# Mutations in a nanobody against a Balneolaceae SRPBCC protein

The target was an SRPBCC domain-containing protein from Balneolaceae, possibly one domain of a longer chain. Its binding site combined a helix face, strands bearing aromatic side chains, and loops with several acidic residues.

Target sequence: MSRPNDHAIEVSKVINADKPAIFKALIDNNIMEKWFYAGPDGWSASVDADVKTGGSFKIDMIGDEETYTHTGEYKEVIENEKIVFTWNSQAVEDTLVTITLNSVDGGTEVKLVHDFMPNEQMQTNHTNGWTAILERLAAAA

Starting nanobody: QVQLVESGGGLVQAGGSLRLSCAASGSDSFLLHAGWYRQAPGKQRELVAAIAYEDILNYADSVKGRFTLSRDNAKNTVYLQMNSLKPEDTAVYYCNVGGRTKYWGQGTQVTVSS

Predicted structure:
Amino acid sequence: MSRPNDHAIEVSKVINADKPAIFKALIDNNIMEKWFYAGPDGWSASVDADVKTGGSFKIDMIGDEETYTHTGEYKEVIENEKIVFTWNSQAVEDTLVTITLNSVDGGTEVKLVHDFMPNEQMQTNHTNGWTAILERLAAAA
Amino acid sequence: QVQLVESGGGLVQAGGSLRLSCAASGSDSFLLHAGWYRQAPGKQRELVAAIAYEDILNYADSVKGRFTLSRDNAKNTVYLQMNSLKPEDTAVYYCNVGGRTKYWGQGTQVTVSS
């Protein structure tokens, strides 16, 4: 049963790397620690993820004054193509992220759709956060 | 380059209220992390309140329940509502955008008389 998409956001970036390189960056815990945070330079991430269908994750975004914990469960993992996971934090619960990889001129399009946002403010906040995260992914891949 | 414009400081009696504003321009960093620090004479600059990209708030223990941080993303402005002010809240208050190593306002004096 599908949910309404009234509160979905989409962020995309073309990264100058092939799908296998980007996919490795999306699943390798050590590589994820380099890019998986929505904060200023100087922050860091701690990642504990079992990237497979039915696996779970905990991602701590470590800031100057406090740590922001994000958790979820992988719903679908298709090598070099697609990763689907739930996304929970202090601000949102039971939201859903879908990342797809498409080959394009100039590299790979990484398209991220984050669904079930509770309101427009969370849509705006997560658009800003994922934009920063994808910029870091591009640097790490 | 980020420009920060602080306002709202002043002199107030204990128990009173003040509202600080910090308007930021020229940076996406505001949307990720913004907040207020303060520095009293002879003391180090300390966190008062900060807001992360999900609007998750972090308050110093000394101000919890009395101060409220909010953010208006359309105006790139962060506000600090300070209620039940005490003489120990006397300090220069600094707006910060993008974390401690990034952008700081010039400071606004808050003085709470007993």

Numbering is sequential along each chain and follows no antibody scheme. The binding outcomes were computed from predicted structures, and neither was measured.

In the starting model, the nanobody's CDR1 lay against the target's helix and Pro40 loop, CDR2 reached the helix and strands, and CDR3 met target Asp64 and Glu65. Each candidate was made from and compared with the working design, the best one up to that point.

## Tyr53Ile and Asp55Lys

With Tyr53Ile and Asp55Lys in CDR2, the nanobody was predicted to bind far more weakly. Tyr53 had rested against target Ala38, His126 and Gly129, with a hydrogen bond to His70 and a backbone hydrogen bond to Asn125. Binder Asp55 had hydrogen-bonded to target Gln121 and Asn125. The pair removed a ring and reversed a charge beside the helix, but gave no reliable pose, and either change could have been responsible.

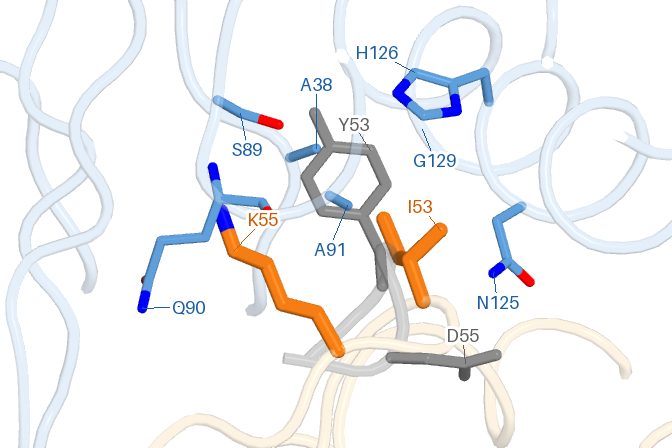
Tyr53Ile and Asp55Lys are overlaid on the earlier pose near target Ala38, Asn125 and His126, with old side chains gray, new ones orange and target residues blue. Throughout, dashed lines are the polar contacts of just the one model drawn; the discussion ignores those that don't recur across predictions.

## Arg100Tyr

Arg100Tyr in CDR3 was predicted to diminish binding sharply. The arginine had formed a salt bridge with target Glu65, and met Asp64 through packing and a backbone hydrogen bond. The model could not place the variant with confidence, leaving it unclear whether the lost contacts or the bulky, neutral ring mattered more.

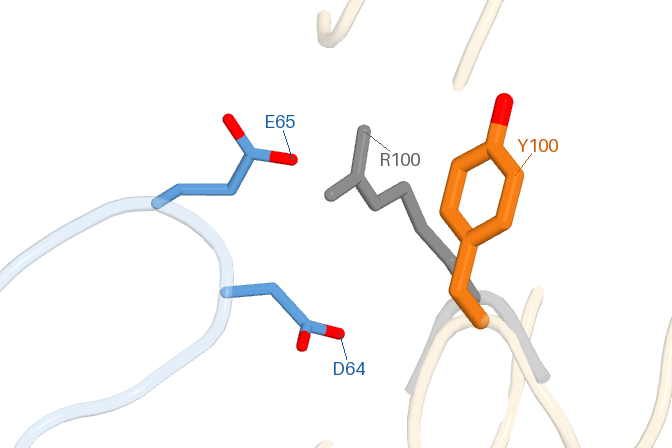
Arg100Tyr is overlaid on the earlier pose beside target Asp64 and Glu65.

## Ala52Arg and Gly99Gln

The candidate carrying Ala52Arg and Gly99Gln was expected to be a much weaker binder. Ala52 in CDR2 had sat against target Tyr68, while Gly99 in CDR3 had only grazed target Pro40 and Asp64. Two long side chains in place of very small residues may have caused crowding, though no dependable complex emerged to confirm it.

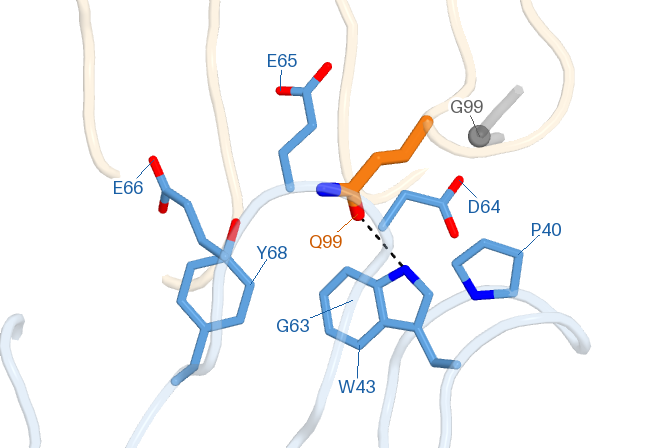
Gly99Gln is shown with target Pro40, Trp43, Asp64 and Glu65.

## Ala52Ile and Asp55Thr

Ala52Ile with Asp55Thr made the nanobody far less likely to bind, by the model. Isoleucine added branched bulk where alanine had met target Tyr68. Threonine removed the carboxylate from a position that had hydrogen-bonded to target Gln121 and Asn125. The new pose was uncertain, and the two effects could not be separated.

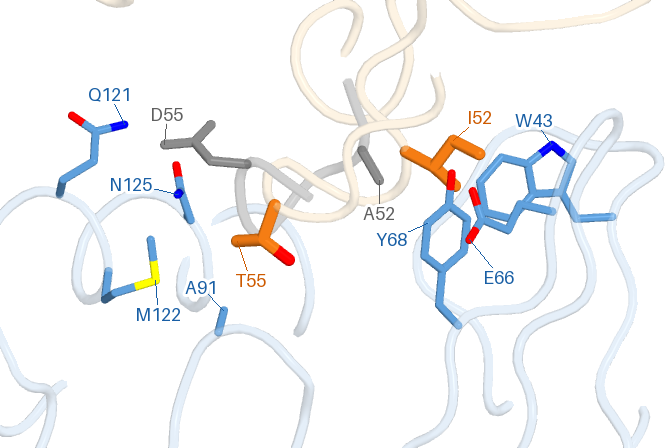
Ala52Ile and Asp55Thr are overlaid on the earlier pose near target Tyr68, Gln121 and Asn125.

## Tyr53Met

On its own, Tyr53Met was predicted to weaken binding greatly. Methionine is hydrophobic and fairly large, but its flexible chain may have been a poor substitute for a flat ring against target Ala38, His126 and Gly129. Its own contacts could not be reliably assigned.

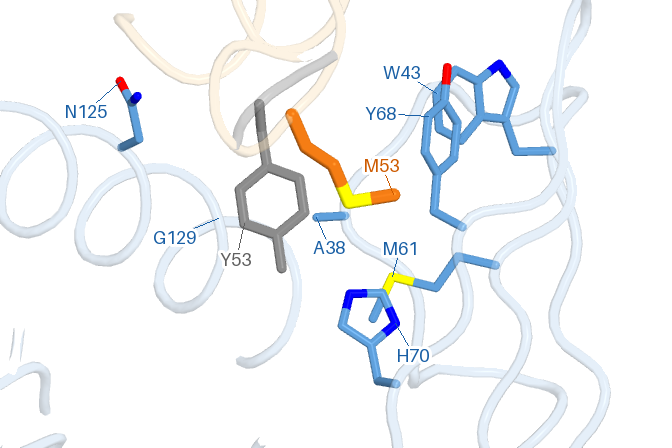
Tyr53Met appears with target Ala38, Met61, His70 and Gly129.

## Tyr53Trp

Tyr53Trp left predicted binding about the same. Tryptophan kept the packing against target Ala38, His126 and Gly129 and reached Met61 and Trp87, but lacked the hydrogen bonds to His70 and Asn125. Elsewhere, new hydrogen bonds joined binder His33 to target Glu66 and binder Glu54 to target Trp87. This suggested that another aromatic ring could serve here, with the added contacts perhaps offsetting the lost ones. The working design kept tyrosine.

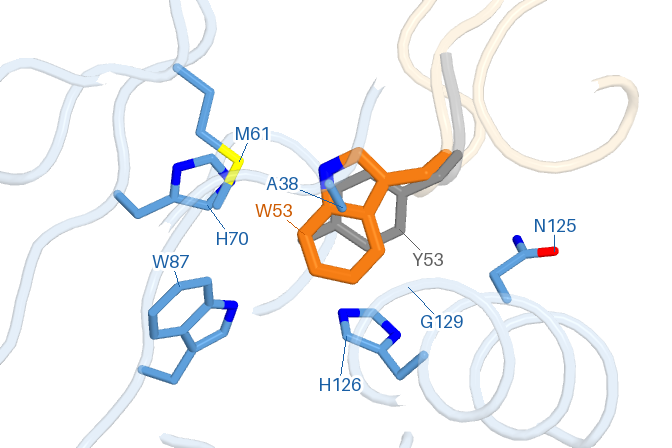
Tyr53Trp is shown among target Ala38, Met61, Trp87 and His126.

## Asp55Arg

The Asp55Arg candidate was predicted to bind much more weakly. A short hydrogen-bond acceptor beside target Gln121 and Asn125 became a long, positively charged donor. No trustworthy pose resulted, but this single mutation suggested that the position was sensitive to length, charge or both.

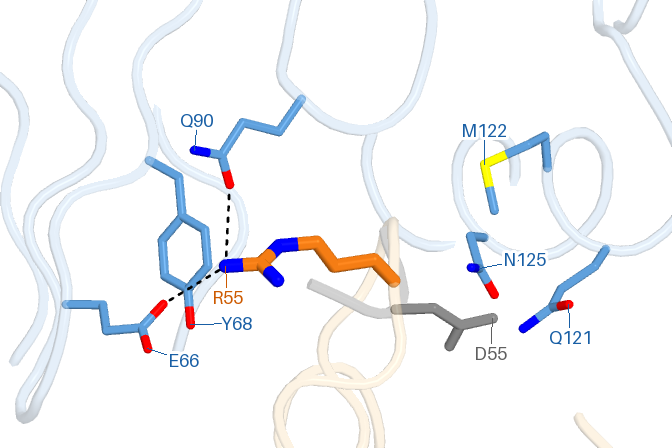
Asp55Arg is shown with target Gln121, Met122 and Asn125.

## Tyr53Gln

Tyr53Gln was expected to give a far weaker binder. Glutamine can form hydrogen bonds, as tyrosine had with target His70, but offers no broad face to target Ala38 and Gly129. Polarity alone was apparently insufficient, although the model settled on no clear arrangement.

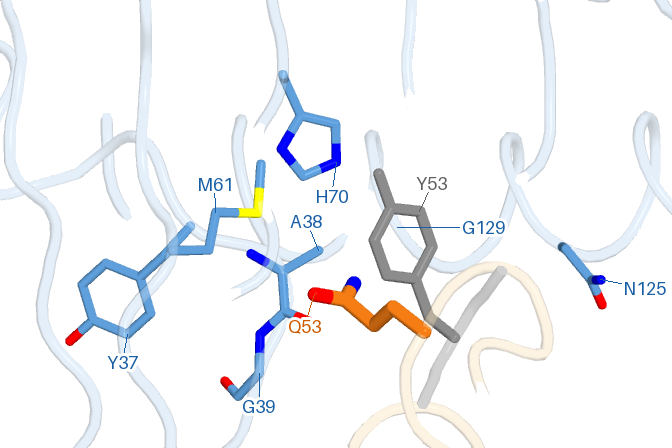
Tyr53Gln is overlaid on the earlier pose near target Ala38, His70 and Gly129.

## Asp55Leu and Gly99Asp

Together, Asp55Leu and Gly99Asp were predicted to diminish binding severely. Leucine's side chain could not reproduce the hydrogen bonds to target Gln121 and Asn125, and the new aspartate may have been repelled by target Asp64. Without a credible pose, both explanations remained tentative.

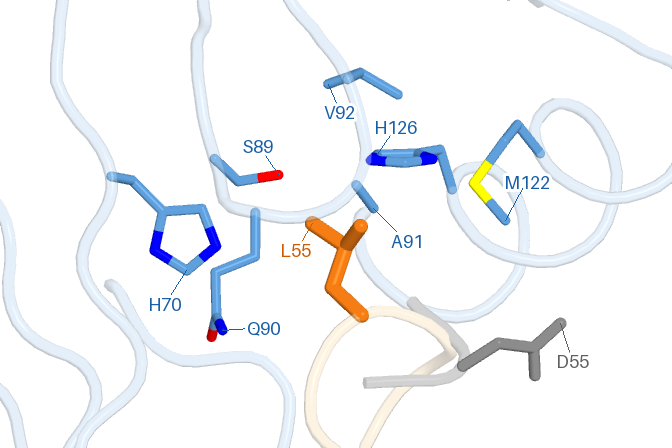
Asp55Leu is overlaid on the earlier pose with target Gln90, Ala91, Met122 and His126.

## Tyr53Ile

By the model, Tyr53Ile alone left the nanobody far less likely to bind, so this mutation was damaging even without Asp55Lys. Its placement was again uncertain. Isoleucine, methionine and glutamine had all fared badly where tryptophan held level, pointing to a need for an aromatic ring between the target's Ala38 loop and helix.

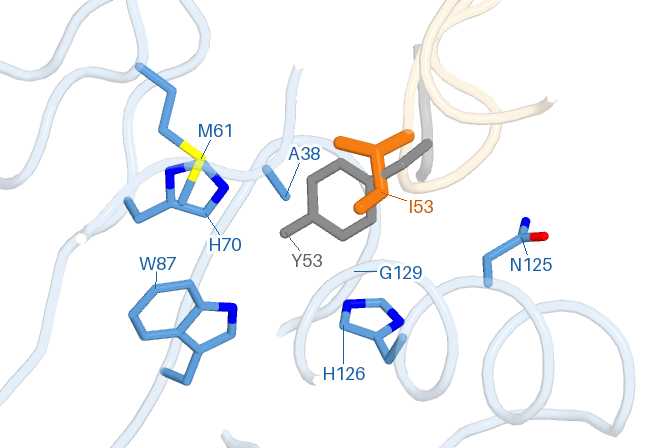
Tyr53Ile appears with target Ala38, His70, His126 and Gly129.

## Leu31Asn and Gly99Tyr

Leu31Asn with Gly99Tyr was expected to make a much weaker binder. Leu31 in CDR1 had leaned on target Asn128, and asparagine offered less nonpolar surface there. Tyrosine may have crowded target Pro40 and Asp64 or restricted a CDR3 bend that glycine allowed. The modelled complex was too uncertain to distinguish these possibilities.

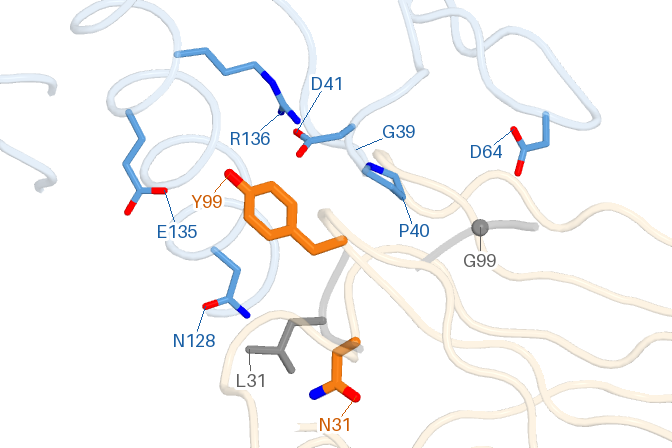
Leu31Asn and Gly99Tyr are overlaid on the earlier pose near target Pro40, Asp64 and Asn128.

## His33Tyr

His33Tyr in CDR1 was predicted to boost binding. Histidine had lain against target Pro40 and Trp43, and tyrosine kept the same partners, so the contacts alone did not explain the gain. Proline and tryptophan both pair well with aromatic rings, and the larger ring may have covered them better. Tyr33 was carried forward into the working design.

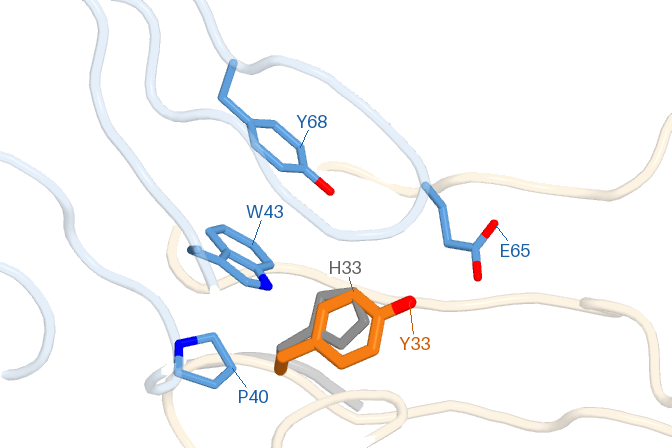
His33Tyr is shown beside target Pro40 and Trp43.

## Asp55Glu and Ile56Val

With Asp55Glu and Ile56Val in CDR2, the candidate was predicted to bind far more weakly than the new working design. There, Asp55 had touched target Met122 and hydrogen-bonded to Asn125; glutamate kept both and added a bond to Gln121. Valine, like isoleucine, met target Tyr68 and Gln90. Binder Tyr53 lost its hydrogen bond to target His70, perhaps through a shift of the loop, but the contacts did not clearly account for so large a drop.

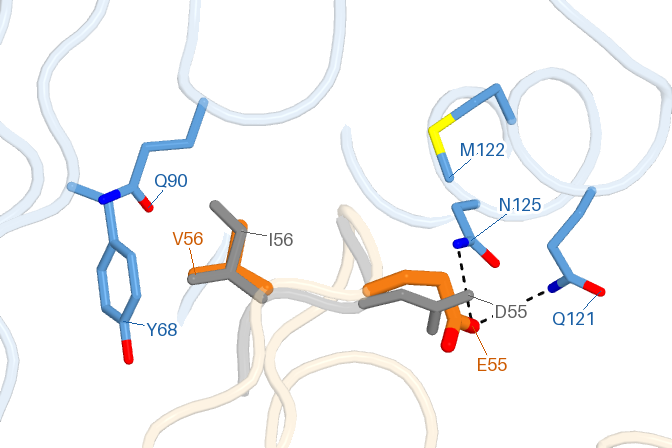
Asp55Glu and Ile56Val appear with target Tyr68, Gln90, Gln121, Met122 and Asn125.

## Ala52Asn and Arg100Pro

The candidate with Ala52Asn and Arg100Pro was predicted to bind more tightly. Asparagine stayed against target Tyr68. Proline gave up arginine's contacts with target Asp64 and Glu65 for a hydrogen bond between its backbone and that of target Asp41. Binder Lys102 now met target Pro40 and formed a salt bridge with Asp64, while binder Leu32 reached target Ala38. Binder Tyr37 lost contact with target Glu65, and binder Tyr53 lost its bond to target His70.

Proline may have reshaped CDR3 so that lysine took over the pairing with the acidic loop, as tyrosine at position 100 presumably had not. Neither mutation was tried alone, and both entered the working design.

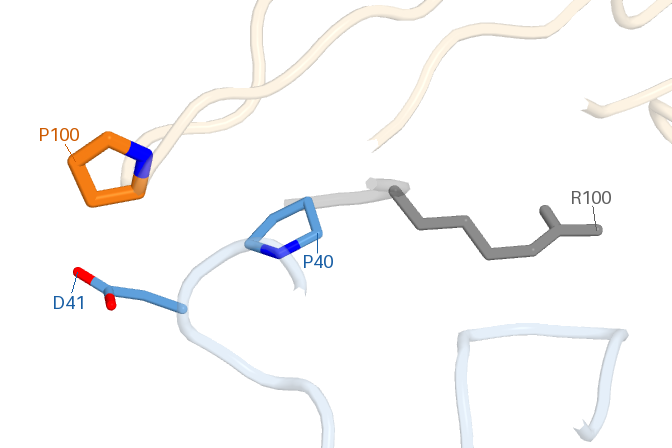
Arg100Pro is shown near target Pro40 and Asp41, with the earlier binder overlaid on the new pose.

## Tyr53Trp with Tyr33, Asn52 and Pro100

In this background, Tyr53Trp again left predicted binding essentially unchanged. Tryptophan retained tyrosine's packing against target Ala38 and Gly129 and extended it to Met61, Asn125 and His126. It hydrogen-bonded to the backbone of target Ala38 instead of to Asn125. Binder Tyr37 regained its bond to target Glu65, but binder Leu31 left target Asn128, and binder Glu54 traded its contact with target Ala91 and bond to His126 for packing against His70. Gains and losses seemed to cancel, and tyrosine stayed.

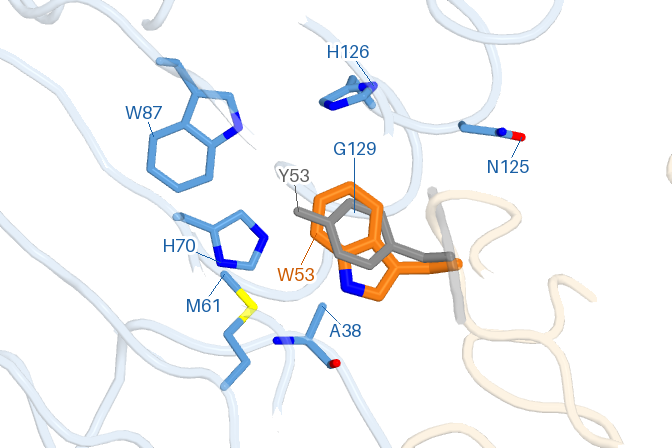
Tyr53Trp appears among target Ala38, Met61, Asn125, His126 and Gly129.

## Lys102Ser

Lys102Ser in CDR3 was predicted to diminish binding greatly. The short, neutral serine lost lysine's salt bridge with target Asp64 and only brushed Pro40. Binder Ile56 also left target Ala91. New contacts from binder Tyr53 to target His126 and binder Asn73 to target Asn125 apparently did not compensate, suggesting that lysine's reach and charge had become important. The working design kept it.

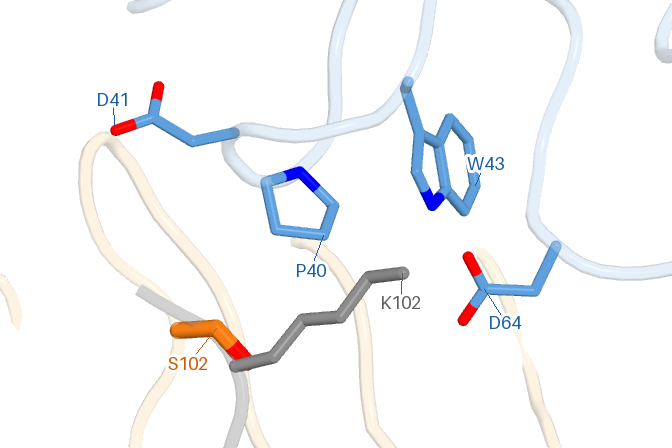
Lys102Ser is shown with target Pro40, Asp41, Trp43 and Asp64.

## The final design

The best design carried His33Tyr, Ala52Asn and Arg100Pro. It was predicted to bind far more tightly than the starting nanobody, and its interface was modelled with confidence.

Final nanobody: QVQLVESGGGLVQAGGSLRLSCAASGSDSFLLYAGWYRQAPGKQRELVAAINYEDILNYADSVKGRFTLSRDNAKNTVYLQMNSLKPEDTAVYYCNVGGPTKYWGQGTQVTVSS

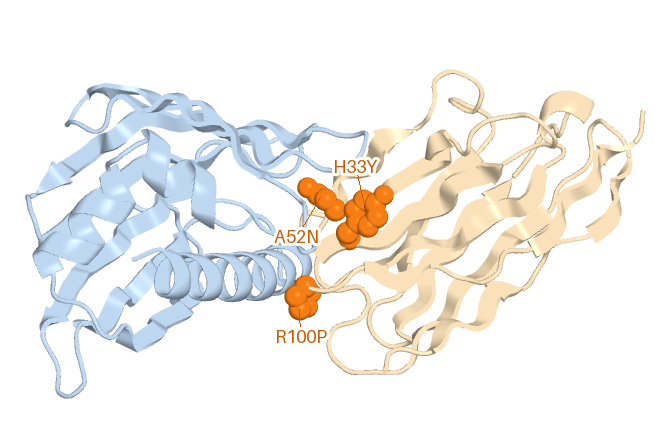
The final complex is shown with the target pale blue, the binder pale orange and the side chains changed by His33Tyr, Ala52Asn and Arg100Pro as orange spheres.

## What this target wants from a binder

In CDR2, the predictions favored tyrosine or tryptophan at position 53, between target Ala38 and Gly129, and a short acidic aspartate at 55 beside target Asn125. Binder Glu54, never varied, hydrogen-bonded to target His70, Ser89 and His126, while binder Asn52 and Ile56 lay against target Tyr68. In CDR1 the predictions favored tyrosine at 33 against target Pro40 and Trp43, with the leucines at 31 and 32 meeting the helix. In CDR3 they favored proline at 100, tested only with Asn52, and a long, positive lysine at 102 facing target Asp64.

The predictions argued against nonaromatic residues at binder position 53, arginine at 55, tyrosine at 100 and serine at 102. Other replacements of Asp55, arginine or isoleucine at 52, and larger residues in place of Gly99 also looked best avoided, though that evidence came only from paired mutations.